Q: What are the two molecules?

A: The target is a Cupin 2 conserved barrel domain protein from Protofrankia, possibly just one domain of it: MHVSVTAGTALPHDVEATLVRQGLRPYRWSAGPGEIFDEHTHAQHKVLFCVNGKIIFRVGGTDWPMRPGDRLDLPANTRHEAIAGPAGATCVEAFLPATGPQPGDVSV

The starting design is a helical minibinder: SEEKEIEIEGIVHFFQDKYPKYAKLFKEKGVSDEEAYKILYEAVKKKVEEMEANGISYKDVDFNDVAKEVKEVLDALL

In silico complex, binder last:
Amino acid sequence: MHVSVTAGTALPHDVEATLVRQGLRPYRWSAGPGEIFDEHTHAQHKVLFCVNGKIIFRVGGTDWPMRPGDRLDLPANTRHEAIAGPAGATCVEAFLPATGPQPGDVSV
Amino acid sequence: SEEKEIEIEGIVHFFQDKYPKYAKLFKEKGVSDEEAYKILYEAVKKKVEEMEANGISYKDVDFNDVAKEVKEVLDALL
Repeated sequence: MHVSVTAGTALPHDVEATLVRQGLRPYRWSAGPGEIFDEHTHAQHKVLFCVNGKIIFRVGGTDWPMRPGDRLDLPANTRHEAIAGPAGATCVEAFLPATGPQPGDVSV
Repeated sequence: SEEKEIEIEGIVHFFQDKYPKYAKLFKEKGVSDEEAYKILYEAVKKKVEEMEANGISYKDVDFNDVAKEVKEVLDALL
């Protein structure tokens, strides 16, 4: 299982509502210009959508830049860090439960 | 409500992502991951409810502002 960024098409009007219908518990946040998220891991797979601005995730020395519409899949226990672009970023994300939707079941 | 609970959970996860040092600090103090999550959840919930009491809907809270206030609470406790 590997980190990936999937280039997206136009996002739906209500990304959160779409993800809730798929059994997820999404939340939306914004980061200011250049805001840094220090390296960490999560026990669950994360699906994240960039909905405005730009954000770059770094995994194992590889940069994964995201633009609006792009989807990040972060496998469970993957060390990563992130930095928001010069105009900040807004993202919607959710964790996948062990016994619920799989990455292939999630689409917006 | 469930929507409010999801929002509070989201702020907890945002906090953990932004300030990962507190997971290490909880572990050093012998606090399990489950207990740490409960402490964070209640701290976030309290701040969100304080903002609601001041007329700010939970849907409109700034995750960074709440996370910063929770950081101050934890710095005083730990």

All structures and changes in binding described here come from computation rather than experiment.

Q: How does the binder sit?

A: Its first helix lies across the target's strands and adjoining loops. Binder Glu2, Ile6 and Glu9 meet target Arg25, while His13, Phe14, Asp17 and Lys18 follow along the same helix. Pro20 from the second helix and Phe63 and Asn64 from the fourth complete the binder's contact surface.

Q: What happens with p.Ile6Gln and p.Asp17Thr? Ile6 packs against target Arg25. Asp17 hydrogen-bonds to target His40 and His42 and forms a salt bridge with target Lys46, close to the like-charged target Glu93.

A: Predicted affinity decreases sharply, and no reliable pose emerges. Losing either the nonpolar packing or the salt bridge could be responsible.

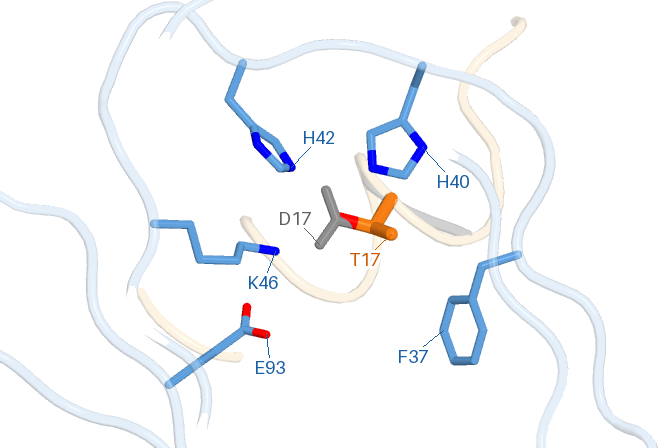
The p.Asp17Thr replacement is overlaid on the earlier pose near target His40, His42 and Lys46, with the old side chain gray, the new one orange and target residues blue. Each close-up shows one of several predicted models, with close polar atoms joined by dashes; only those that persist from model to model count as bonds in the text.

Q: And p.Val44Ala with p.Val70Ile? These valines, in the third and fourth helices, make no lasting target contact.

A: The design ranks better and becomes the reference, so both replacements carry forward. Neither new residue steadily touches the target, so contacts don't explain the gain. The binder's own helices may pack differently.

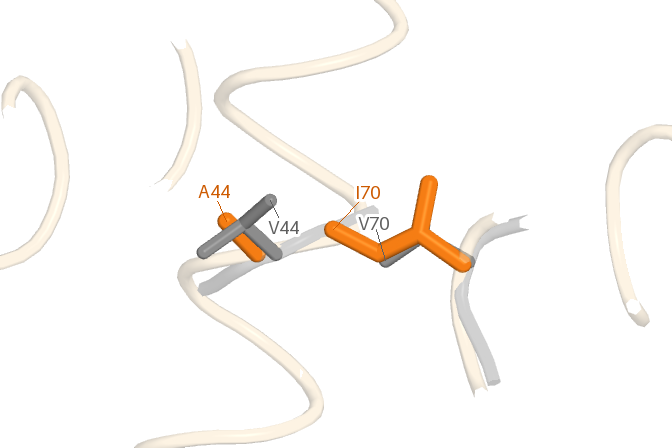
The p.Val44Ala and p.Val70Ile replacements, with no target residue close enough to draw.

Q: What does p.Ile6Thr do to the residue resting on target Arg25?

A: It is predicted to be strongly deleterious. Thr6 only grazes target Arg25 and Pro26. Binder Lys18 and Asn64 gain contacts, but Phe63 leaves target Tyr27 and Asn64 loses its hydrogen bond to target Ser30. Smaller, more polar threonine probably covers arginine's hydrocarbon stem less well.

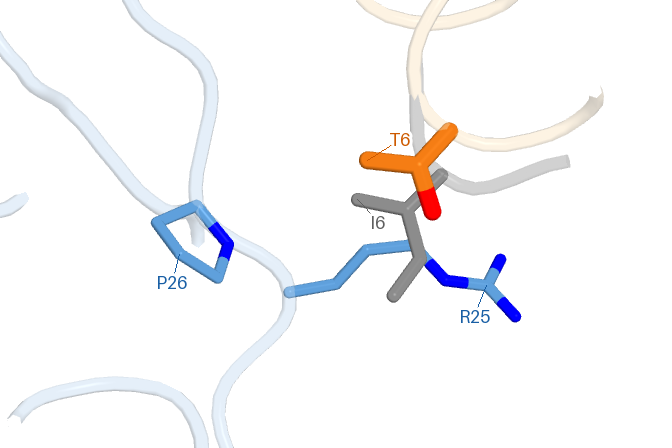
The p.Ile6Thr replacement beside target Arg25 and Pro26.

Q: Suppose p.Ile6Thr comes with p.Asn54Gln, at a third-helix position with no steady target contact?

A: This also ranks far worse than the reference. Here Thr6 packs against target Arg25 and hydrogen-bonds to it, while Gln54 stays off the interface. Those contacts don't explain the drop, though they suggest a hydrogen bond cannot substitute for isoleucine's nonpolar bulk.

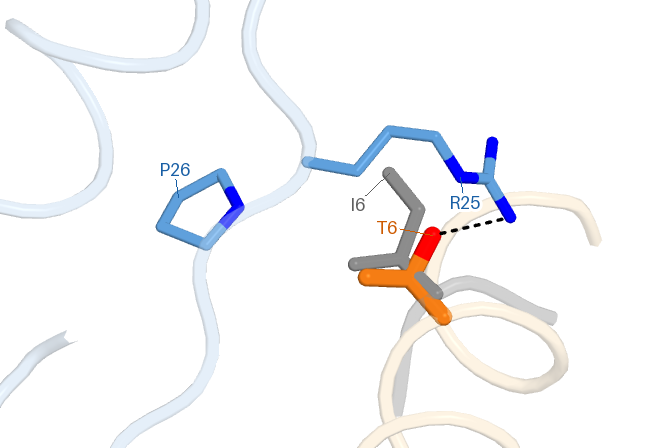
The p.Ile6Thr replacement in this design, with target Arg25 and Pro26.

Q: What about p.Asn64Met? Asn64 hydrogen-bonds to the backbone of target Ser30.

A: Predicted affinity increases, and Met64 is kept in the new reference. It packs against target Ala31 and Glu35, and binder Lys18 gains a hydrogen bond to the backbone of target Ile36. A flexible, nonpolar side chain plausibly covers this patch well enough to outweigh the lost bond.

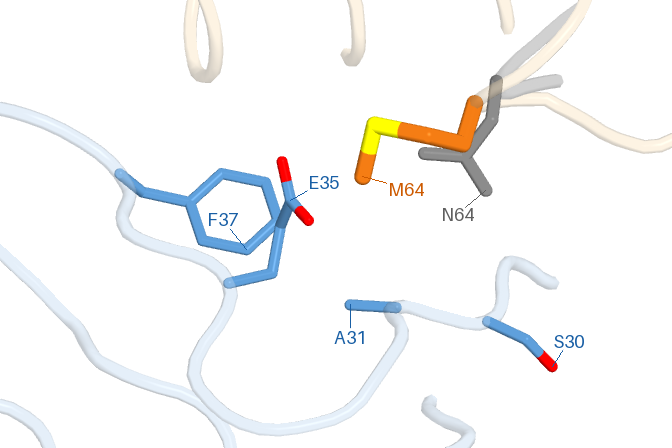
The p.Asn64Met replacement near target Ser30, Ala31, Glu35 and Phe37.

Q: How do p.Phe63Arg and p.Met64Phe fare? Phe63 lies against target Tyr27 and Trp29, and Met64 against target Ala31 and Glu35.

A: Together they are predicted to impair binding severely, leaving the binder's placement uncertain. Arginine brings charge to an aromatic patch, and phenylalanine is stiffer than methionine; either might spoil the fit.

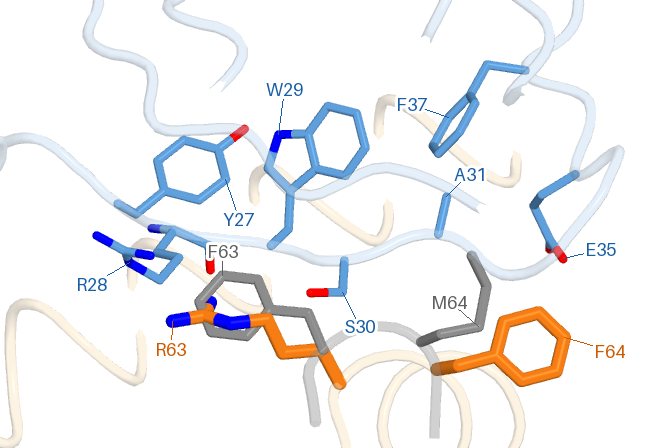
The p.Phe63Arg and p.Met64Phe replacements near target Tyr27, Trp29, Ala31 and Glu35.

Q: And p.Phe63Leu alone, putting an aliphatic side chain against those two target rings?

A: The design ranks much worse. Leu63 still touches target Tyr27 and makes a backbone-to-backbone hydrogen bond with target Arg28, but loses target Trp29. The binder shifts: Phe14, Asp17 and Lys18 find new contacts, while Glu2 and Glu9 lose their salt bridges to target Arg25 and His13 leaves target Tyr27. A broad ring spanning both aromatics seems to hold the pose.

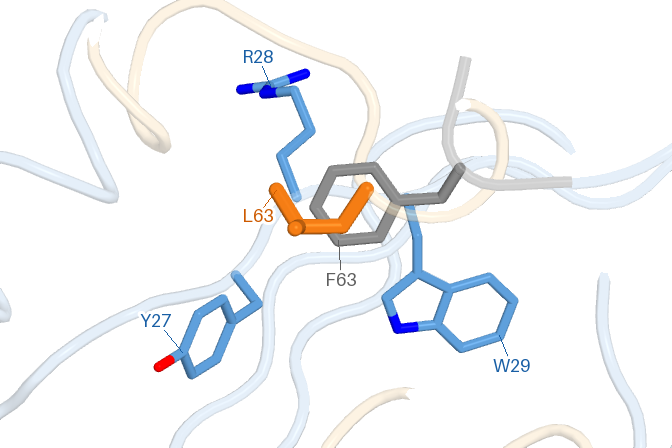
The p.Phe63Leu replacement beside target Tyr27, Arg28 and Trp29.

Q: What comes of p.Glu2Arg and p.Asp17Val? The old residues form salt bridges with target Arg25 and Lys46, respectively.

A: There is a large decrease in predicted affinity, with no dependable pose. Arg2 would face a like charge, and Val17 can neither pair with lysine nor hydrogen-bond to histidine through its side chain. Their separate effects are unknown.

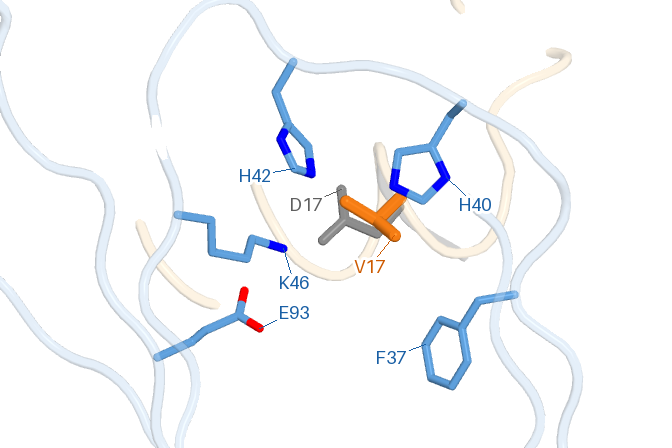
The p.Asp17Val replacement overlaid on the earlier pose, near target His40, His42, Lys46 and Glu93.

Q: What does p.Ile6Gln do by itself at the contact with target Arg25?

A: It is predicted to be highly deleterious, and the binder finds no convincing placement. As with threonine, a polar group apparently serves poorly here. This replacement could therefore account for the earlier result with p.Asp17Thr.

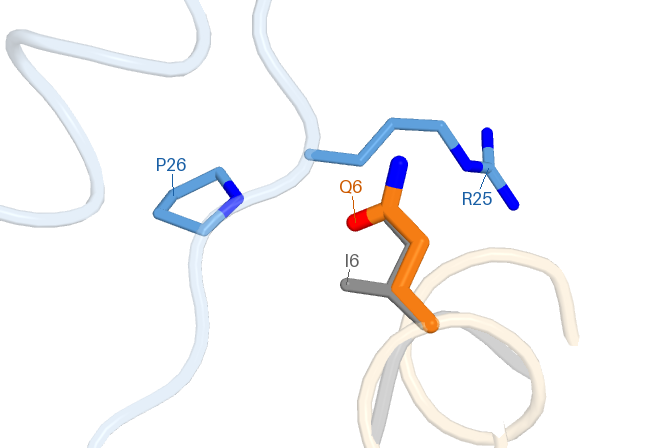
The p.Ile6Gln replacement overlaid on the earlier pose, beside target Arg25 and Pro26.

Q: How about p.Glu2Asn with p.Pro20Val? Glu2 pairs with target Arg25, and Pro20 rests on target Asp38 and His40.

A: The pair ranks far below the reference and yields no trustworthy complex. Asparagine removes a charge, while valine may alter the backbone near the start of the second helix. Neither can be singled out.

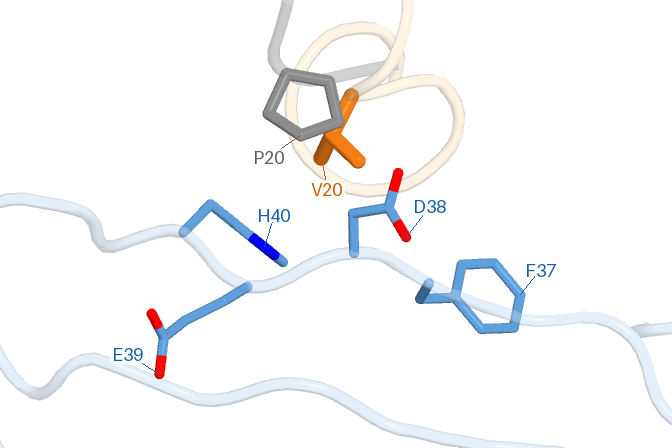
The p.Pro20Val replacement near target Phe37, Asp38, Glu39 and His40.

Q: And p.Lys18Thr with p.Met64Ser? Lys18 packs against target Phe37, forms a salt bridge with target Glu35 and hydrogen-bonds to the backbone of target Ile36. Met64 covers target Ala31 and Glu35.

A: Predicted affinity falls steeply, and the pose is unresolved. Both new side chains are short and uncharged, so they probably leave the area around target Glu35 uncovered and its charge unpaired.

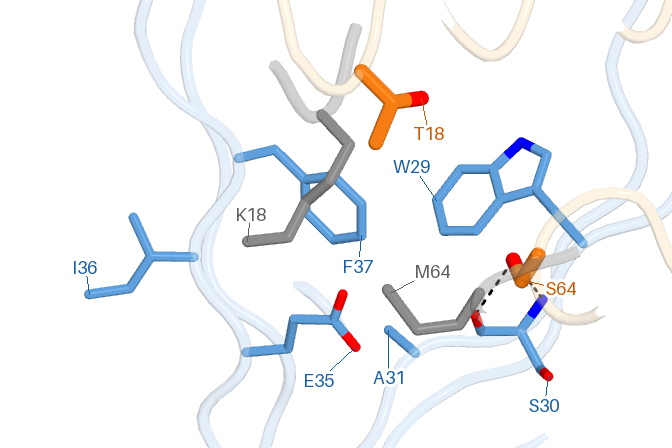
The p.Met64Ser and p.Lys18Thr replacements near target Ala31, Glu35, Ile36 and Phe37.

Q: What follows from p.Phe14Ile and p.Phe63Asp? Phe14 sits on target Trp29 and Phe37, and Phe63 on target Tyr27 and Trp29.

A: They are predicted to impair binding greatly. Ile14 now meets target Tyr27 and Trp29, and Asp63 touches and hydrogen-bonds to target Tyr27, which binder His13 leaves. Binder Asp17 gains a bond to target His42 and Met64 reaches target Phe37, but these gains apparently cannot offset the loss of the rings.

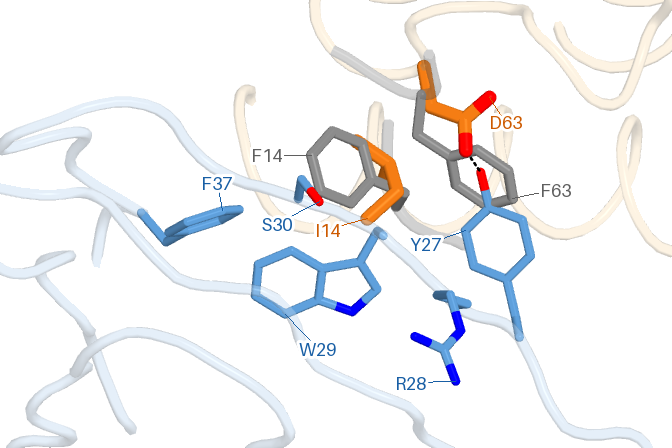
The p.Phe63Asp and p.Phe14Ile replacements among target Tyr27, Trp29 and Phe37.

Q: What about p.Gly10Val, at a first-helix position that just brushes target Tyr27?

A: That design ranks far worse, without a credible pose. The helix probably passes too close to the target here to accommodate a branched side chain.

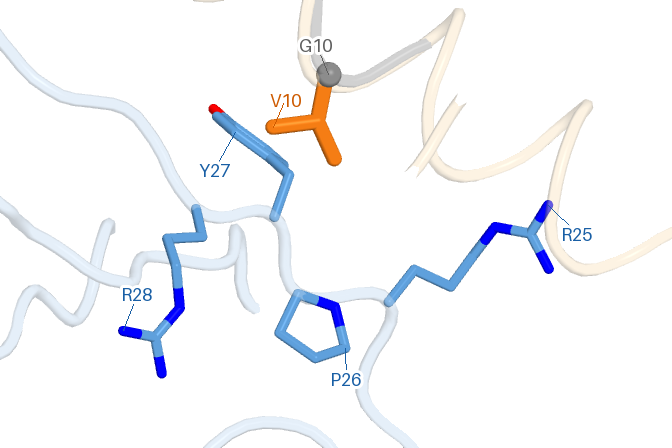
The p.Gly10Val replacement overlaid on the earlier pose, near target Arg25, Pro26, Tyr27 and Arg28.

Q: How do p.Ile6Val and p.Asp17Asn do? Ile6 lies on target Arg25, while Asp17 engages target His40 and Lys46 near target Glu93.

A: Predicted affinity decreases greatly, and no firm placement appears. Valine is one carbon shorter, and asparagine keeps the shape but drops the charge. Either could matter, and easing repulsion from target Glu93 evidently does not rescue the pair.

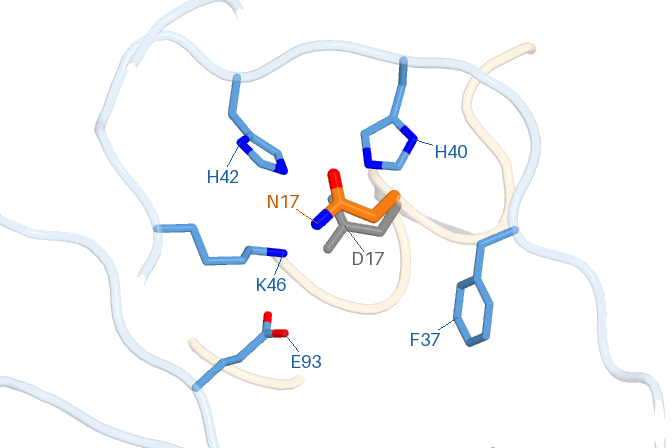
The p.Asp17Asn replacement overlaid on the earlier pose, near target His40, His42, Lys46 and Glu93.

Q: And p.His13Gln, where the histidine packs against target Tyr27 and Phe95?

A: The replacement is predicted to be very deleterious, with the pose left in doubt. Glutamine retains hydrogen-bonding groups, so the flat ring is probably what suits these aromatic neighbors.

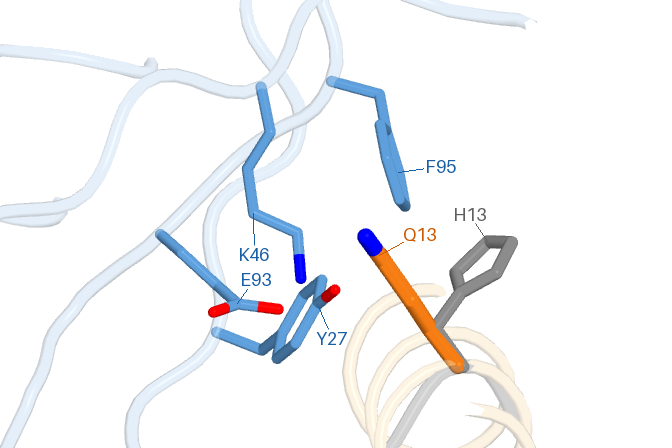
The p.His13Gln replacement overlaid on the earlier pose, near target Tyr27, Lys46, Glu93 and Phe95.

Q: What happens with p.Asp17Leu and p.Phe63Asn? Asp17 contacts target His40 and Lys46, and Phe63 contacts target Tyr27 and Trp29.

A: The design ranks much worse and has no reliable pose. It puts a nonpolar group at a polar site and a polar group on an aromatic patch, and either mismatch might suffice.

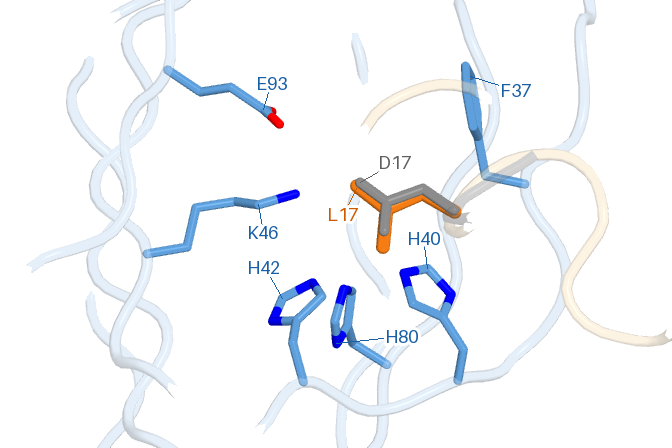
The p.Asp17Leu replacement overlaid on the earlier pose, near target His40, His42, Lys46 and Glu93.

Q: And p.Gly10Leu, at the glycine skimming target Tyr27?

A: It is predicted to impair binding heavily, again with no settled placement. Leucine favors helices more than valine does, so their shared outcome points toward crowding rather than poor helix formation.

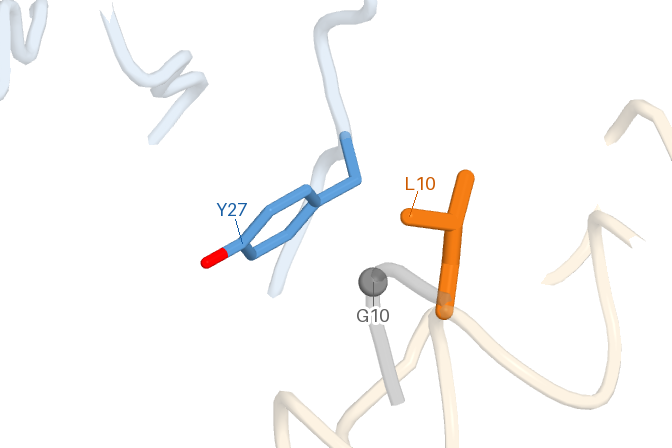
The p.Gly10Leu replacement beside target Tyr27.

Q: Which design is best overall?

A: The reference carrying p.Val44Ala, p.Val70Ile and p.Asn64Met ranks far better than the start, and its interface is predicted with confidence. Its sequence is: SEEKEIEIEGIVHFFQDKYPKYAKLFKEKGVSDEEAYKILYEAAKKKVEEMEANGISYKDVDFMDVAKEIKEVLDALL

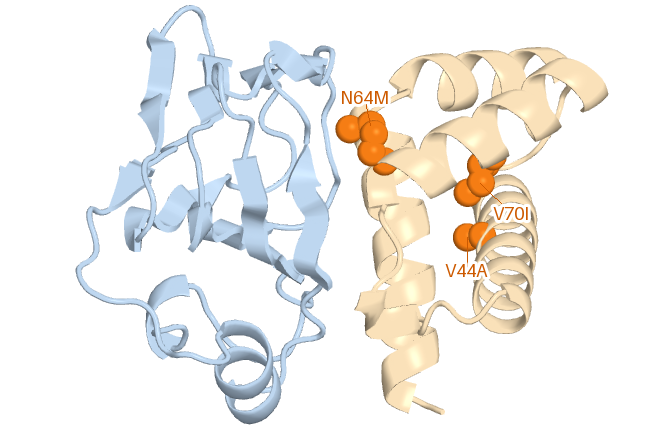
The final complex, with the target pale blue, the binder pale orange and side chains that differ from the start as orange spheres.

Q: What does this target want from a binder?

A: The predictions favor rings against its aromatic strands: binder His13 on target Tyr27 and Phe95, and Phe63 on target Tyr27 and Trp29. They also favor nonpolar Ile6 along target Arg25, tiny Gly10 beside target Tyr27, and flexible Met64 over target Ala31 and Glu35. Single replacements support each of these preferences.

Other contacts look worth keeping, on weaker evidence. Binder Glu2 and Glu9 supply negative charge to target Arg25, Asp17 pairs with target Lys46 and bonds to target His40, and Lys18 supplies positive charge to target Glu35. Binder Phe14 covers target Trp29 and Phe37, and Pro20 rests on the target's Asp38 and His40 loop. Glu9 is never replaced, and the others change only in pairs.

On the binder, the predictions argue against polar residues at position 6, bulk at position 10, and giving up the ring at position 13 or 63.